# Mutational analysis of a minibinder against PurQ

A single tryptophan lies on a strand of the target, near loops rich in aromatic and charged side chains. The target is phosphoribosylformylglycinamidine synthase subunit PurQ from Chelativorans sp., and the binder is a helical miniprotein of 94 residues.

Target sequence: MKSAVIQLPGLNRDRDMIAALTKISGQAPVTVWQTETELPEVDLIVIPGGFSYGDYLRCGAIAARMPVMKAVAEKAAKGVLVIGVCNGFQILLEAGLLPGALMRNASLKFVCREVKLQVANANTAFTRAYAPGQIIRCPVAHHDGNFFAAPETLARIEGEGQVAFRYAEGTNPNGSINDIAGIVNGAGNVLGLMPHPENLVEAAHGGTDGRALFESVLGRAA

Starting binder: GEYTKENVKKVLREFAELLRKNQDRAKDPEFREYAKRFYKRLIAKYLAGEDNDEEYFRKNPELTYFVDQSVESILDMIAKHPEEVLEFKEEELQ

Folding the sequences together gives this model.
């Protein structure tokens, strides 16, 4: 599986994503800098997270307008698989590739801990290697992870099976509406999620619950 | 201190200054370890309100990991794209 990881100064959580993609697919991703206007032929584009410049709303809006994001949007429109994690999820929302918005955590605090997720839809390109309704562990680290959508948008997201992951067992860390932790777009080829599956892909991480997300994508691209 | 836009801007301003002054040391292991300690001290002081940064991060190992990996990443980017990374401007944090 050929993959690309988008790089810009605010996406400084890319090292774990590159390691996970290399280990699981056997092929290192191509890194693509923010000013690039074209992407190589790849099966998957990943926008990693970042403990970036600290203003996710403004940072995400600026990043969403970088030349590389126009190329990402073009590839997504042609059905290329795209994943945005944490800050990358914010960027996908700001770029209009996913519905809804991320707001400040309900506690008004930065959170950094392990949460429980339920696989709310195991029939997506990103979830088919999980069992339906499977509960997984996954770490989060964010201040602006509170997912919100207007009532009509939320009804569509829920009614069309666009919720891929929900926080489970009372572990919602940020106040996201309906415990939504990750969503796909209407076409099913763009995923955004707040938790970091790349930090649970090998035993050294303390578990492998994030691995099946990457295996789902690998099986789709093959 | 607390986790506000103004305090985050202060932390990033001071960290960016360190990186600019030391961009030729982006691959130097000693500088990379210093940069991690410097950034964590700023986070503890201005974002967490903690005078003892070492104790604060010892009690928060997952945060320590994420911060350390973030510093490693930005230093790698400086090594590859020094002109673009080091031209970060505070107005872009709006």
């Amino acid at each position: 599986m050929k993959s690309a990881v988008i790089q810009l100064p605010g996406l400084n959580r890319d090292r774990d994503m590159i390691a996970a993609l290399t280990k699981i697919s056997g092929q290192a991703p191509v890194t693509v800098w923010q000013t690039e206007t074209e992407l190589p032929e790849v099966d998957l584009i990943v926008i990693p997270g970042g403990f970036s410049y600290g203003d996710y709303l403004r940072c995400g809006a600026i990043a969403a307008r970088m030349p590389v994001m126009k190329a990402v949007a073009e590839k997504a429109a042609k059905g290329v698989l795209v994943i945005g994690v944490c800050n990358g999820f914010q960027i996908l929302l700001e770029a209009g590739l996913l519905p809804g918005a991320l707001m400040r955590n309900a506690s008004l605090k930065f959170v950094c801990r392990e949460v429980k997720l339920q696989v709310a839809n195991a029939n997506t390109a990103f979830t088919r290697a999980y069992a339906p309704g499977q509960i997984i562990r996954c770490p989060v680290a964010h201040h602006d992870g509170n997912f919100f959508a207007a009532p009509e948008t939320l009804a569509r997201i829920e009614g069309e099976g666009q919720v891929a992951f929900r926080y489970a067992e009372g572990t919602n860390p940020n106040g996201s509406i309906n415990d939504i932790a990750g969503i796909v777009n209407g076409a099913g080829n763009v995923l955004g999620l707040m938790p970091h599956p790349e930090n649970l892909v090998e035993a050294a991480h303390g578990g492998t619950d994030g691995r099946a997300l990457f295996e789902s994508v690998l099986g789709r691209a093959a | 201190g607390e986790y506000t836009k103004e305090n985050v801007k202060k932390v990033l301003r001071e960290f960016a200054e360190l990186l600019r002054k030391n961009q030729d040391r982006a691959k130097d292991p000693e500088f990379r370890e210093y940069a991690k300690r410097f950034y964590k001290r700023l986070i503890a002081k201005y974002l967490a309100g903690e005078d003892n940064d070492e104790e604060y991060f010892r009690k928060n190992p997952e945060l320590t990991y994420f911060v350390d990996q973030s510093v490693e990443s930005i230093l790698d980017m400086i090594a590859k794209h020094p002109e673009e990374v080091l031209e970060f401007k505070e107005e872009e944090l709006q």

All structures and outcomes here are computed predictions, not measurements, and real binding may differ. Each candidate is made from the current lead, the best design so far, and compared with it. Residues belong to the binder unless identified as the target's.

## Helix 4 and its neighbouring helices

The starting design, which has no reliable placement on the target, is the first lead. If I74L is made, the binder is predicted to bind about equally well. In helix 4, L74 rests against target L57, but this hydrophobic contact brings no evident advantage, and the mutation is not kept.

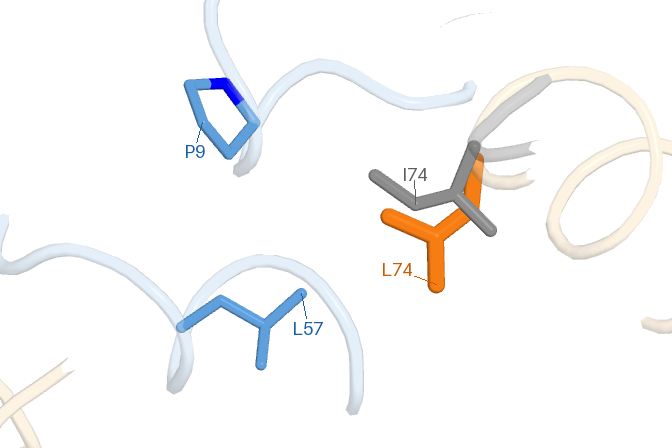
I74L near target P9 and L57, with the old side chain in gray, the new one in orange and target residues in blue. In every panel, a dashed line is a polar contact in that particular model; a bond that most other predictions lack is treated as absent in the text.

V8L/E17R/Y39F, in helices 1 and 2, seems neutral for predicted binding. The binder still has no defined position, so there are no contacts to interpret and the start remains the lead.

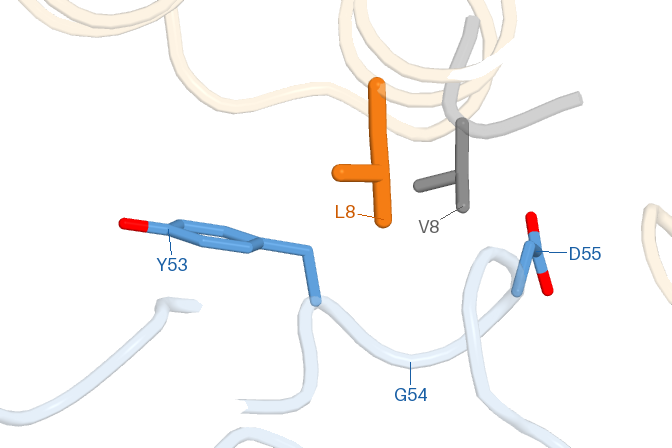
V8L with target Y53, G54 and D55.

Judged against the current lead, L63E/F88W confers essentially no change in modelled binding. A new charge in helix 4 and a larger ring in helix 5 leave the placement uncertain, and neither is retained.

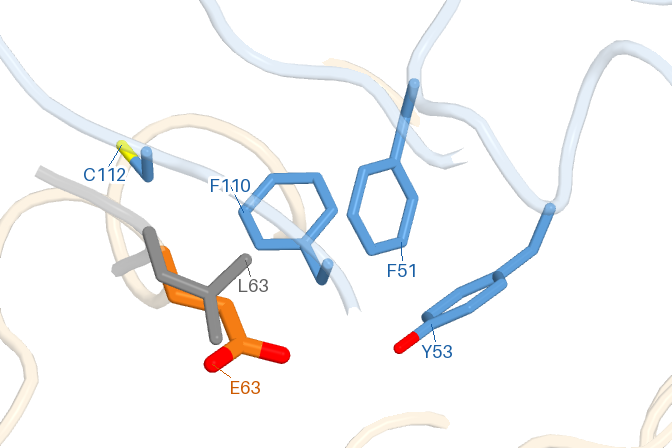
L63E with target F51, Y53, F110 and C112.

For E62D/H81I/F88V, predicted binding deteriorates. The discarded set shortens an acid in helix 4, makes a loop residue aliphatic and removes a ring from helix 5. Neither design docks convincingly, so contacts cannot explain the decline.

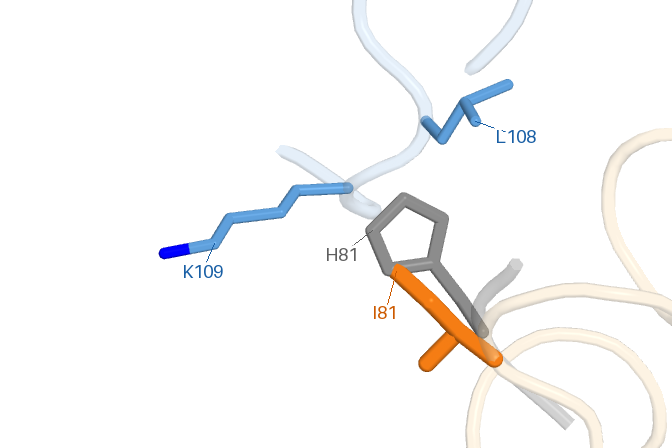
H81I with target L108 and K109, the old binder laid onto the new pose.

K5E/I74L is evaluated next, and the computed effect is neutral. With an accompanying charge reversal in helix 1, L74 has no dependable placement, which casts doubt on its earlier contact with target L57. The lead is unchanged.

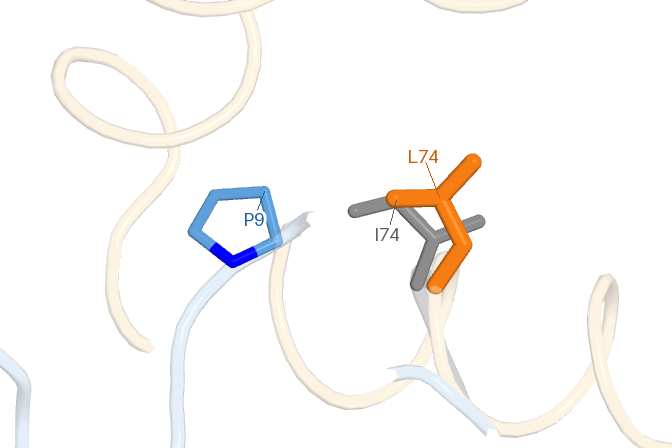
I74L with target P9.

If E62L is made, the binder is predicted to bind far better. The complex now has a defined arrangement, with L62 of helix 4 lying against target C112, R113 and P139. Cysteine, proline and the nonpolar parts of arginine probably offer a patch that suits leucine better than a carboxylate, which is costly to strip of water. This single mutant becomes the current lead.

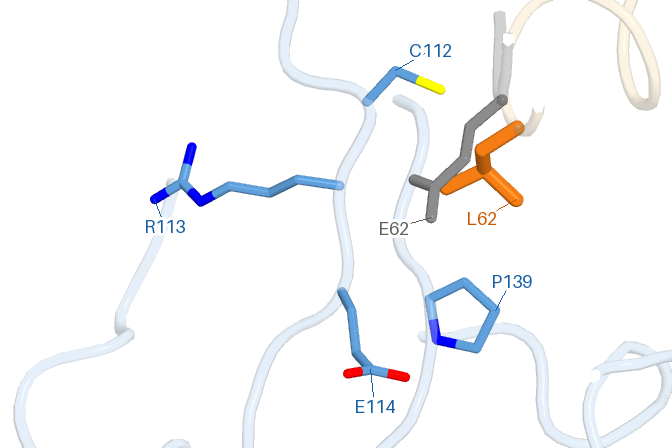
E62L with target C112, R113, E114 and P139.

## Helix 4 along target N12 to D16

Y65K/S70Y/S73L seems to hurt predicted binding severely. In the lead, Y65 lies against target D16 and hydrogen-bonds to it, S70 meets target N12, and S73 contacts target N12 and R15 while hydrogen-bonding to target D14. The candidate loses its defined placement and is dropped. Bulky replacements for two serines may crowd this close, polar contact, although the loss of Y65 could also contribute.

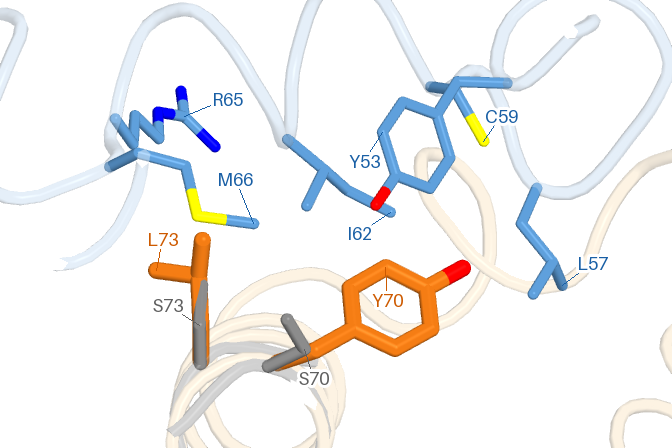
S73L and S70Y with target Y53, L57, C59, I62, R65 and M66, the old binder laid onto the new pose.

Against the current lead, E72D/D76W/M77Y confers greatly diminished binding in the model. Beforehand, E72 lies along target R15, D76 forms a salt bridge with it, and M77 contacts target L8 and W33. Afterwards no reliable docking remains. Loss of the charge pair and crowding by two rings are both plausible causes, and the set is discarded.

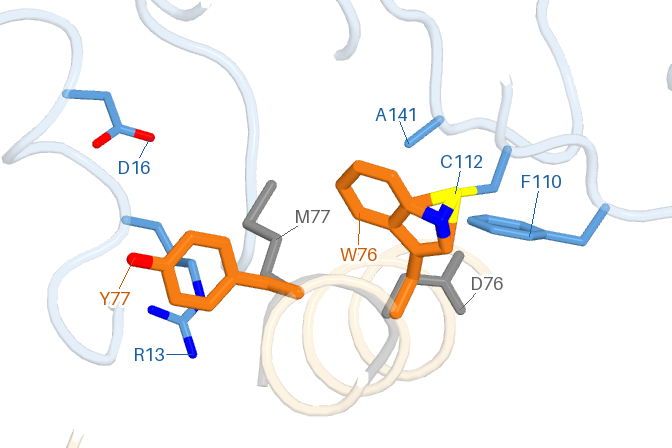
M77Y and D76W with target R13, D16, F110, C112 and A141, the old binder laid onto the new pose.

With I74L/E84D/E92L, predicted binding persists about unchanged. Position 74 trades a glancing contact with target N12 for packing against target P9. In helix 5, D84 keeps the hydrogen bond to target W33 but loses that to target Q34, while position 92 still only grazes target Y56. Gains and losses elsewhere appear to balance, and the lead stands.

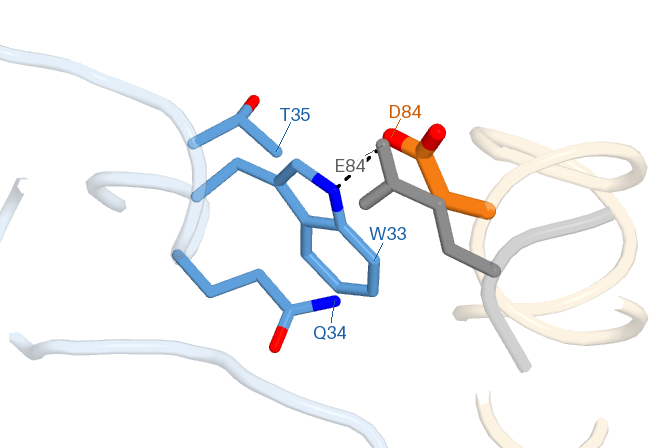
E84D with target W33, Q34 and T35.

For Q69N/S70V/E72W, the computed verdict is slightly unfavorable. V70 adds target F51 to its contact with target N12, and W72 still lies along target R15, but the shorter N69 loses the hydrogen bond to that arginine. The lost bond may outweigh the added packing, though other contacts also shift. The set is not kept.

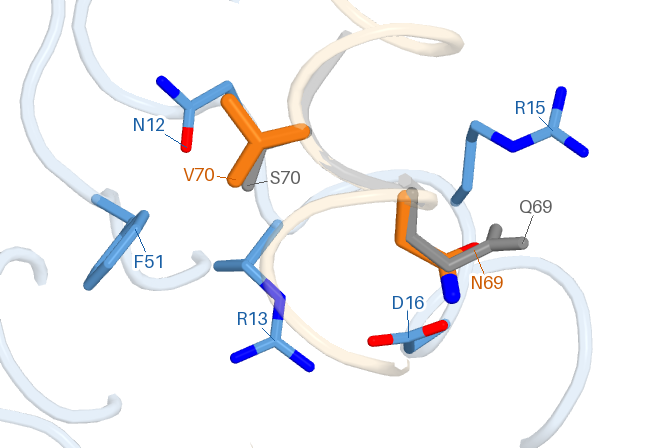
S70V and Q69N with target N12, R13, R15, D16 and F51.

## Helices 4 and 5 around target F51, Y53 and W33

If K5E/V67I/I78V is made, the binder is expected to bind slightly better. Positions 5 and 78 have no persistent target contact before or after, while I67 keeps the valine's contact with target F51 and offers one more carbon. S70 gains a hydrogen bond to target N12, and L12 and L93 leave target Y56. A snugger helix 4 may explain the gain, but no mutation is isolated. All three carry forward.

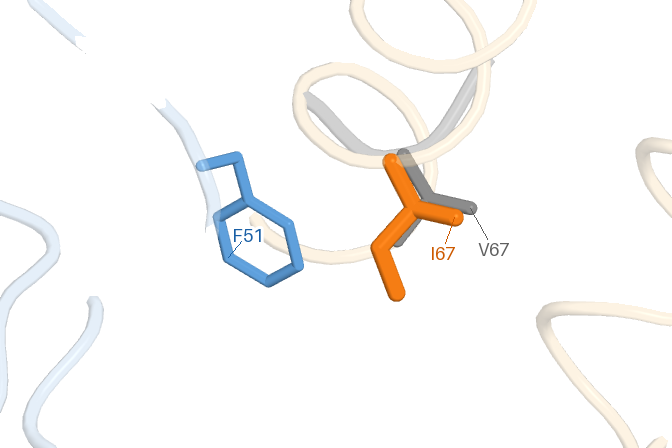
V67I with target F51.

F88W/K89Y seems to help predicted binding. Neither helix 5 position previously held a steady contact, whereas W88 now covers target P9 and G10 and Y89 meets target Y53. Broad rings suit the flat surfaces of proline, glycine and tyrosine, so both may contribute, and the pair joins the lead. F88W brought no benefit earlier alongside L63E, perhaps because it needs a docked binder or Y89 beside it.

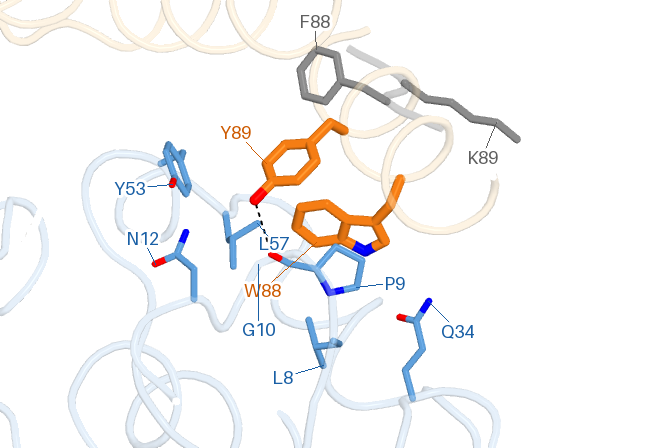
F88W and K89Y with target residues including P9, G10 and Y53, the old binder laid onto the new pose.

Compared with this lead, L62I/L63Y/H81W confers much weaker predicted binding. I62 retains target C112 but loses target R113 and P139, suggesting that the β-branched isomer fits the patch less well. Y63 adds target F110 and W81 adds target Q7, yet target W33 loses its contact with M77 and its hydrogen bond with E84. Either region could account for the drop, and the set is rejected.

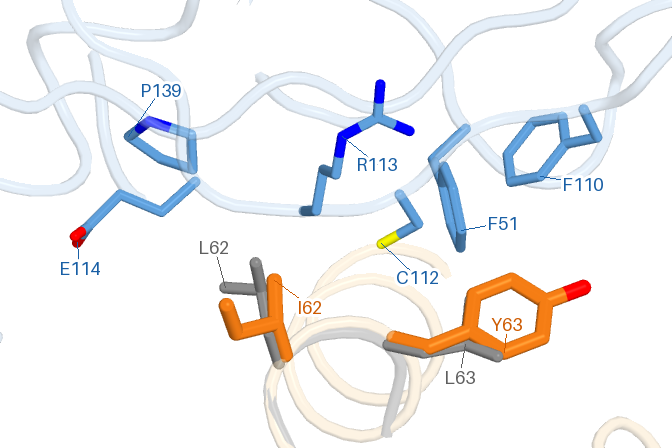
L62I and L63Y with target F51, F110, C112, R113, E114 and P139.

With E92L alone, modelled binding stays about the same. L92 keeps the contact with target C59, reaches target I62 and makes a backbone hydrogen bond to target R58. Packing is gained elsewhere too, but S70 leaves target N12 and L12 leaves target Y53. These changes may cancel, and E92 is retained.

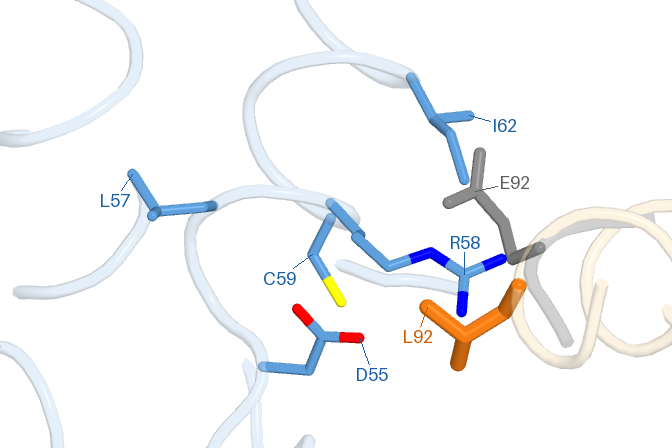
E92L with target D55, L57, R58, C59 and I62.

The predicted effect of K10R/L63E/E84D is neutral. Position 10 has no lasting target contact, and D84 preserves the interactions with target W33. E63 stays against target C112 and exchanges target F51 for packing and a hydrogen bond with target Y53, which may compensate for the lost leucine. The lead does not change.

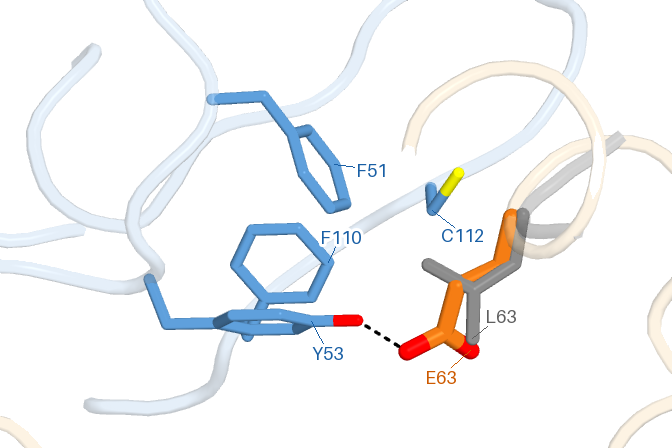
L63E with target F51, Y53, F110 and C112.

If E84I/W88Y is made, the binder is predicted to bind far worse. It adopts a different pose: position 84 moves from target W33 to target R65, M66 and P67, and position 88 from target P9 and G10 to target R58, A61, I62 and R65. Unlike either acid, an isoleucine side chain cannot accept a hydrogen bond from tryptophan. This may release helix 5, as may the smaller ring at 88. Neither mutation is kept.

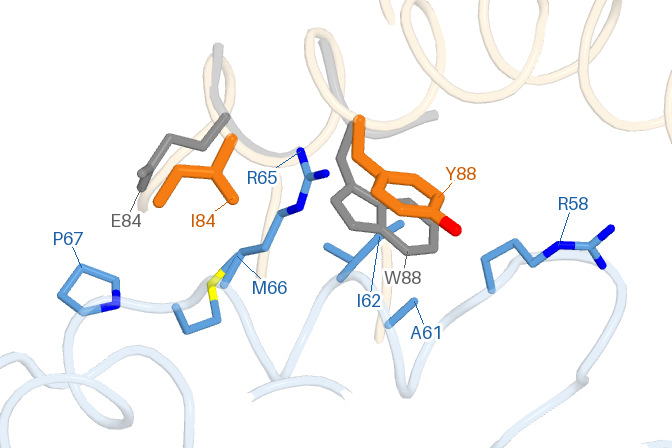
W88Y and E84I with target R58, A61, I62, R65, M66 and P67, the old binder laid onto the new pose.

## Helix 1 and the polar contacts of helix 4

Judged against the current lead, A16I/I74L/E84D confers no appreciable change in predicted binding. Position 16 remains without a steady contact, L74 gives up target N12 and only brushes target P9, and D84 again hydrogen-bonds to target W33. New contacts near the binder's N terminus may offset losses at F66 and S70. The lead stands.

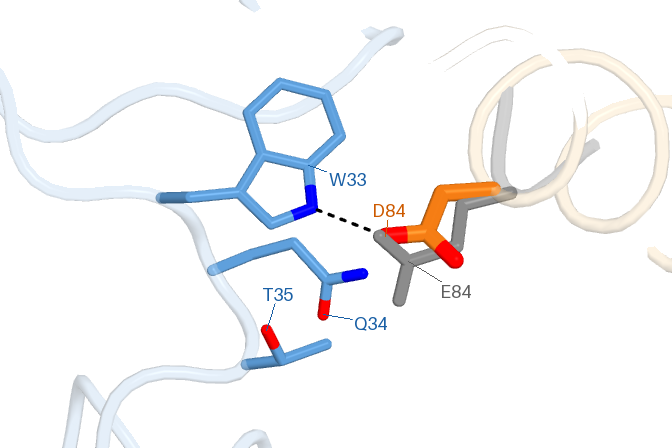
E84D with target W33, Q34 and T35.

With Y65L, expected binding deteriorates. Tyrosine supplies both packing and a hydrogen bond to target D16, whereas leucine merely skims target R13. M77 also loses target P9, and new contacts from Y3 and E5 apparently fail to compensate. This single mutation suggests that the reach and hydroxyl of Y65 matter, consistent with the decline of the set containing Y65K. Y65 stays.

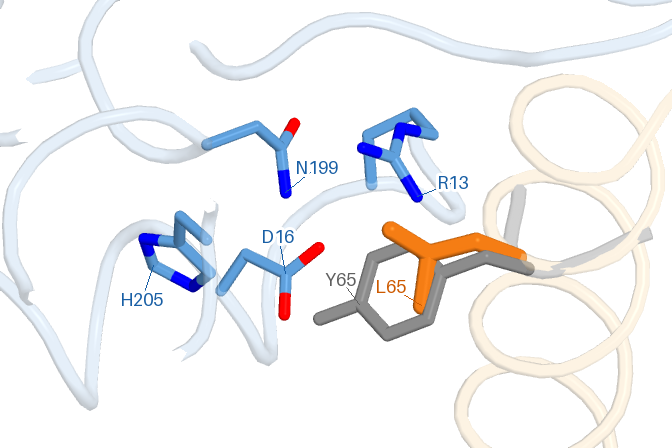
Y65L with target R13, D16, N199 and H205.

For L12F, the computed verdict is neutral. The larger helix 1 residue keeps target Y53 and adds target S52, while E5 and K9 reach target L57 and Y39 reaches target F51. The contacts do not explain why this extra packing brings no gain, and the mutation is not adopted.

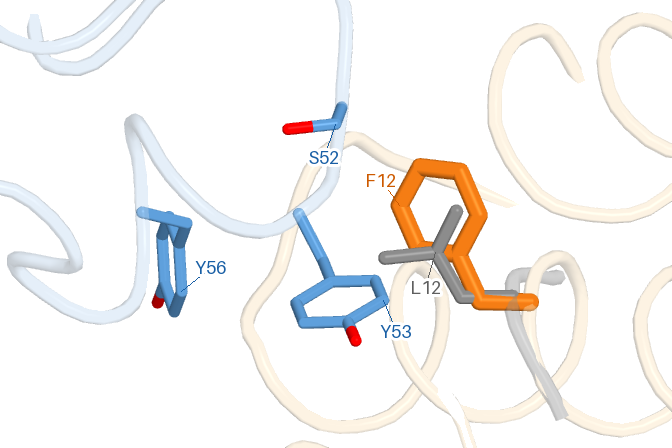
L12F with target S52, Y53 and Y56.

## The whole interface

The best design is K5E/E62L/V67I/I78V/F88W/K89Y. It has a confidently modelled interface and is predicted to bind far better than the start.

Final binder: GEYTEENVKKVLREFAELLRKNQDRAKDPEFREYAKRFYKRLIAKYLAGEDNDEEYFRKNPLLTYFIDQSVESILDMVAKHPEEVLEWYEEELQ

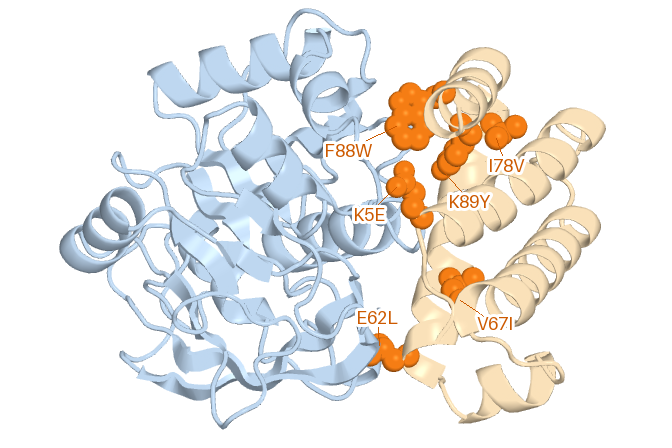
The final complex, with the target in pale blue, the binder in pale orange and side chains that differ from the start as orange spheres.

The predictions favor a helix 4 that begins with a hydrophobic anchor. Leucine at 62, against target C112, R113 and P139, has the clearest support, with F66 and I67 continuing the surface over target F51. Further along, they favor polar partners: Y65 for target D16, Q69 and D76 for target R15, and small serines at 70 and 73 beside target N12 and D14. Of these polar residues, only Y65 is tested alone.

Around target W33, the predictions favor packing from M77 and a hydrogen-bond acceptor at 84, either glutamate or aspartate. The aromatic pair W88 and Y89 extends the interface to target P9, G10 and Y53. Positions 12, 74 and 92 tolerate the substitutions tried, without predicted benefit. The changes to avoid are an acid at 62 and leucine at 65 and, on the weaker evidence of combined mutations, isoleucine at 62, bulky residues in the middle of helix 4, and loss of the acceptor at 84 together with the tryptophan at 88.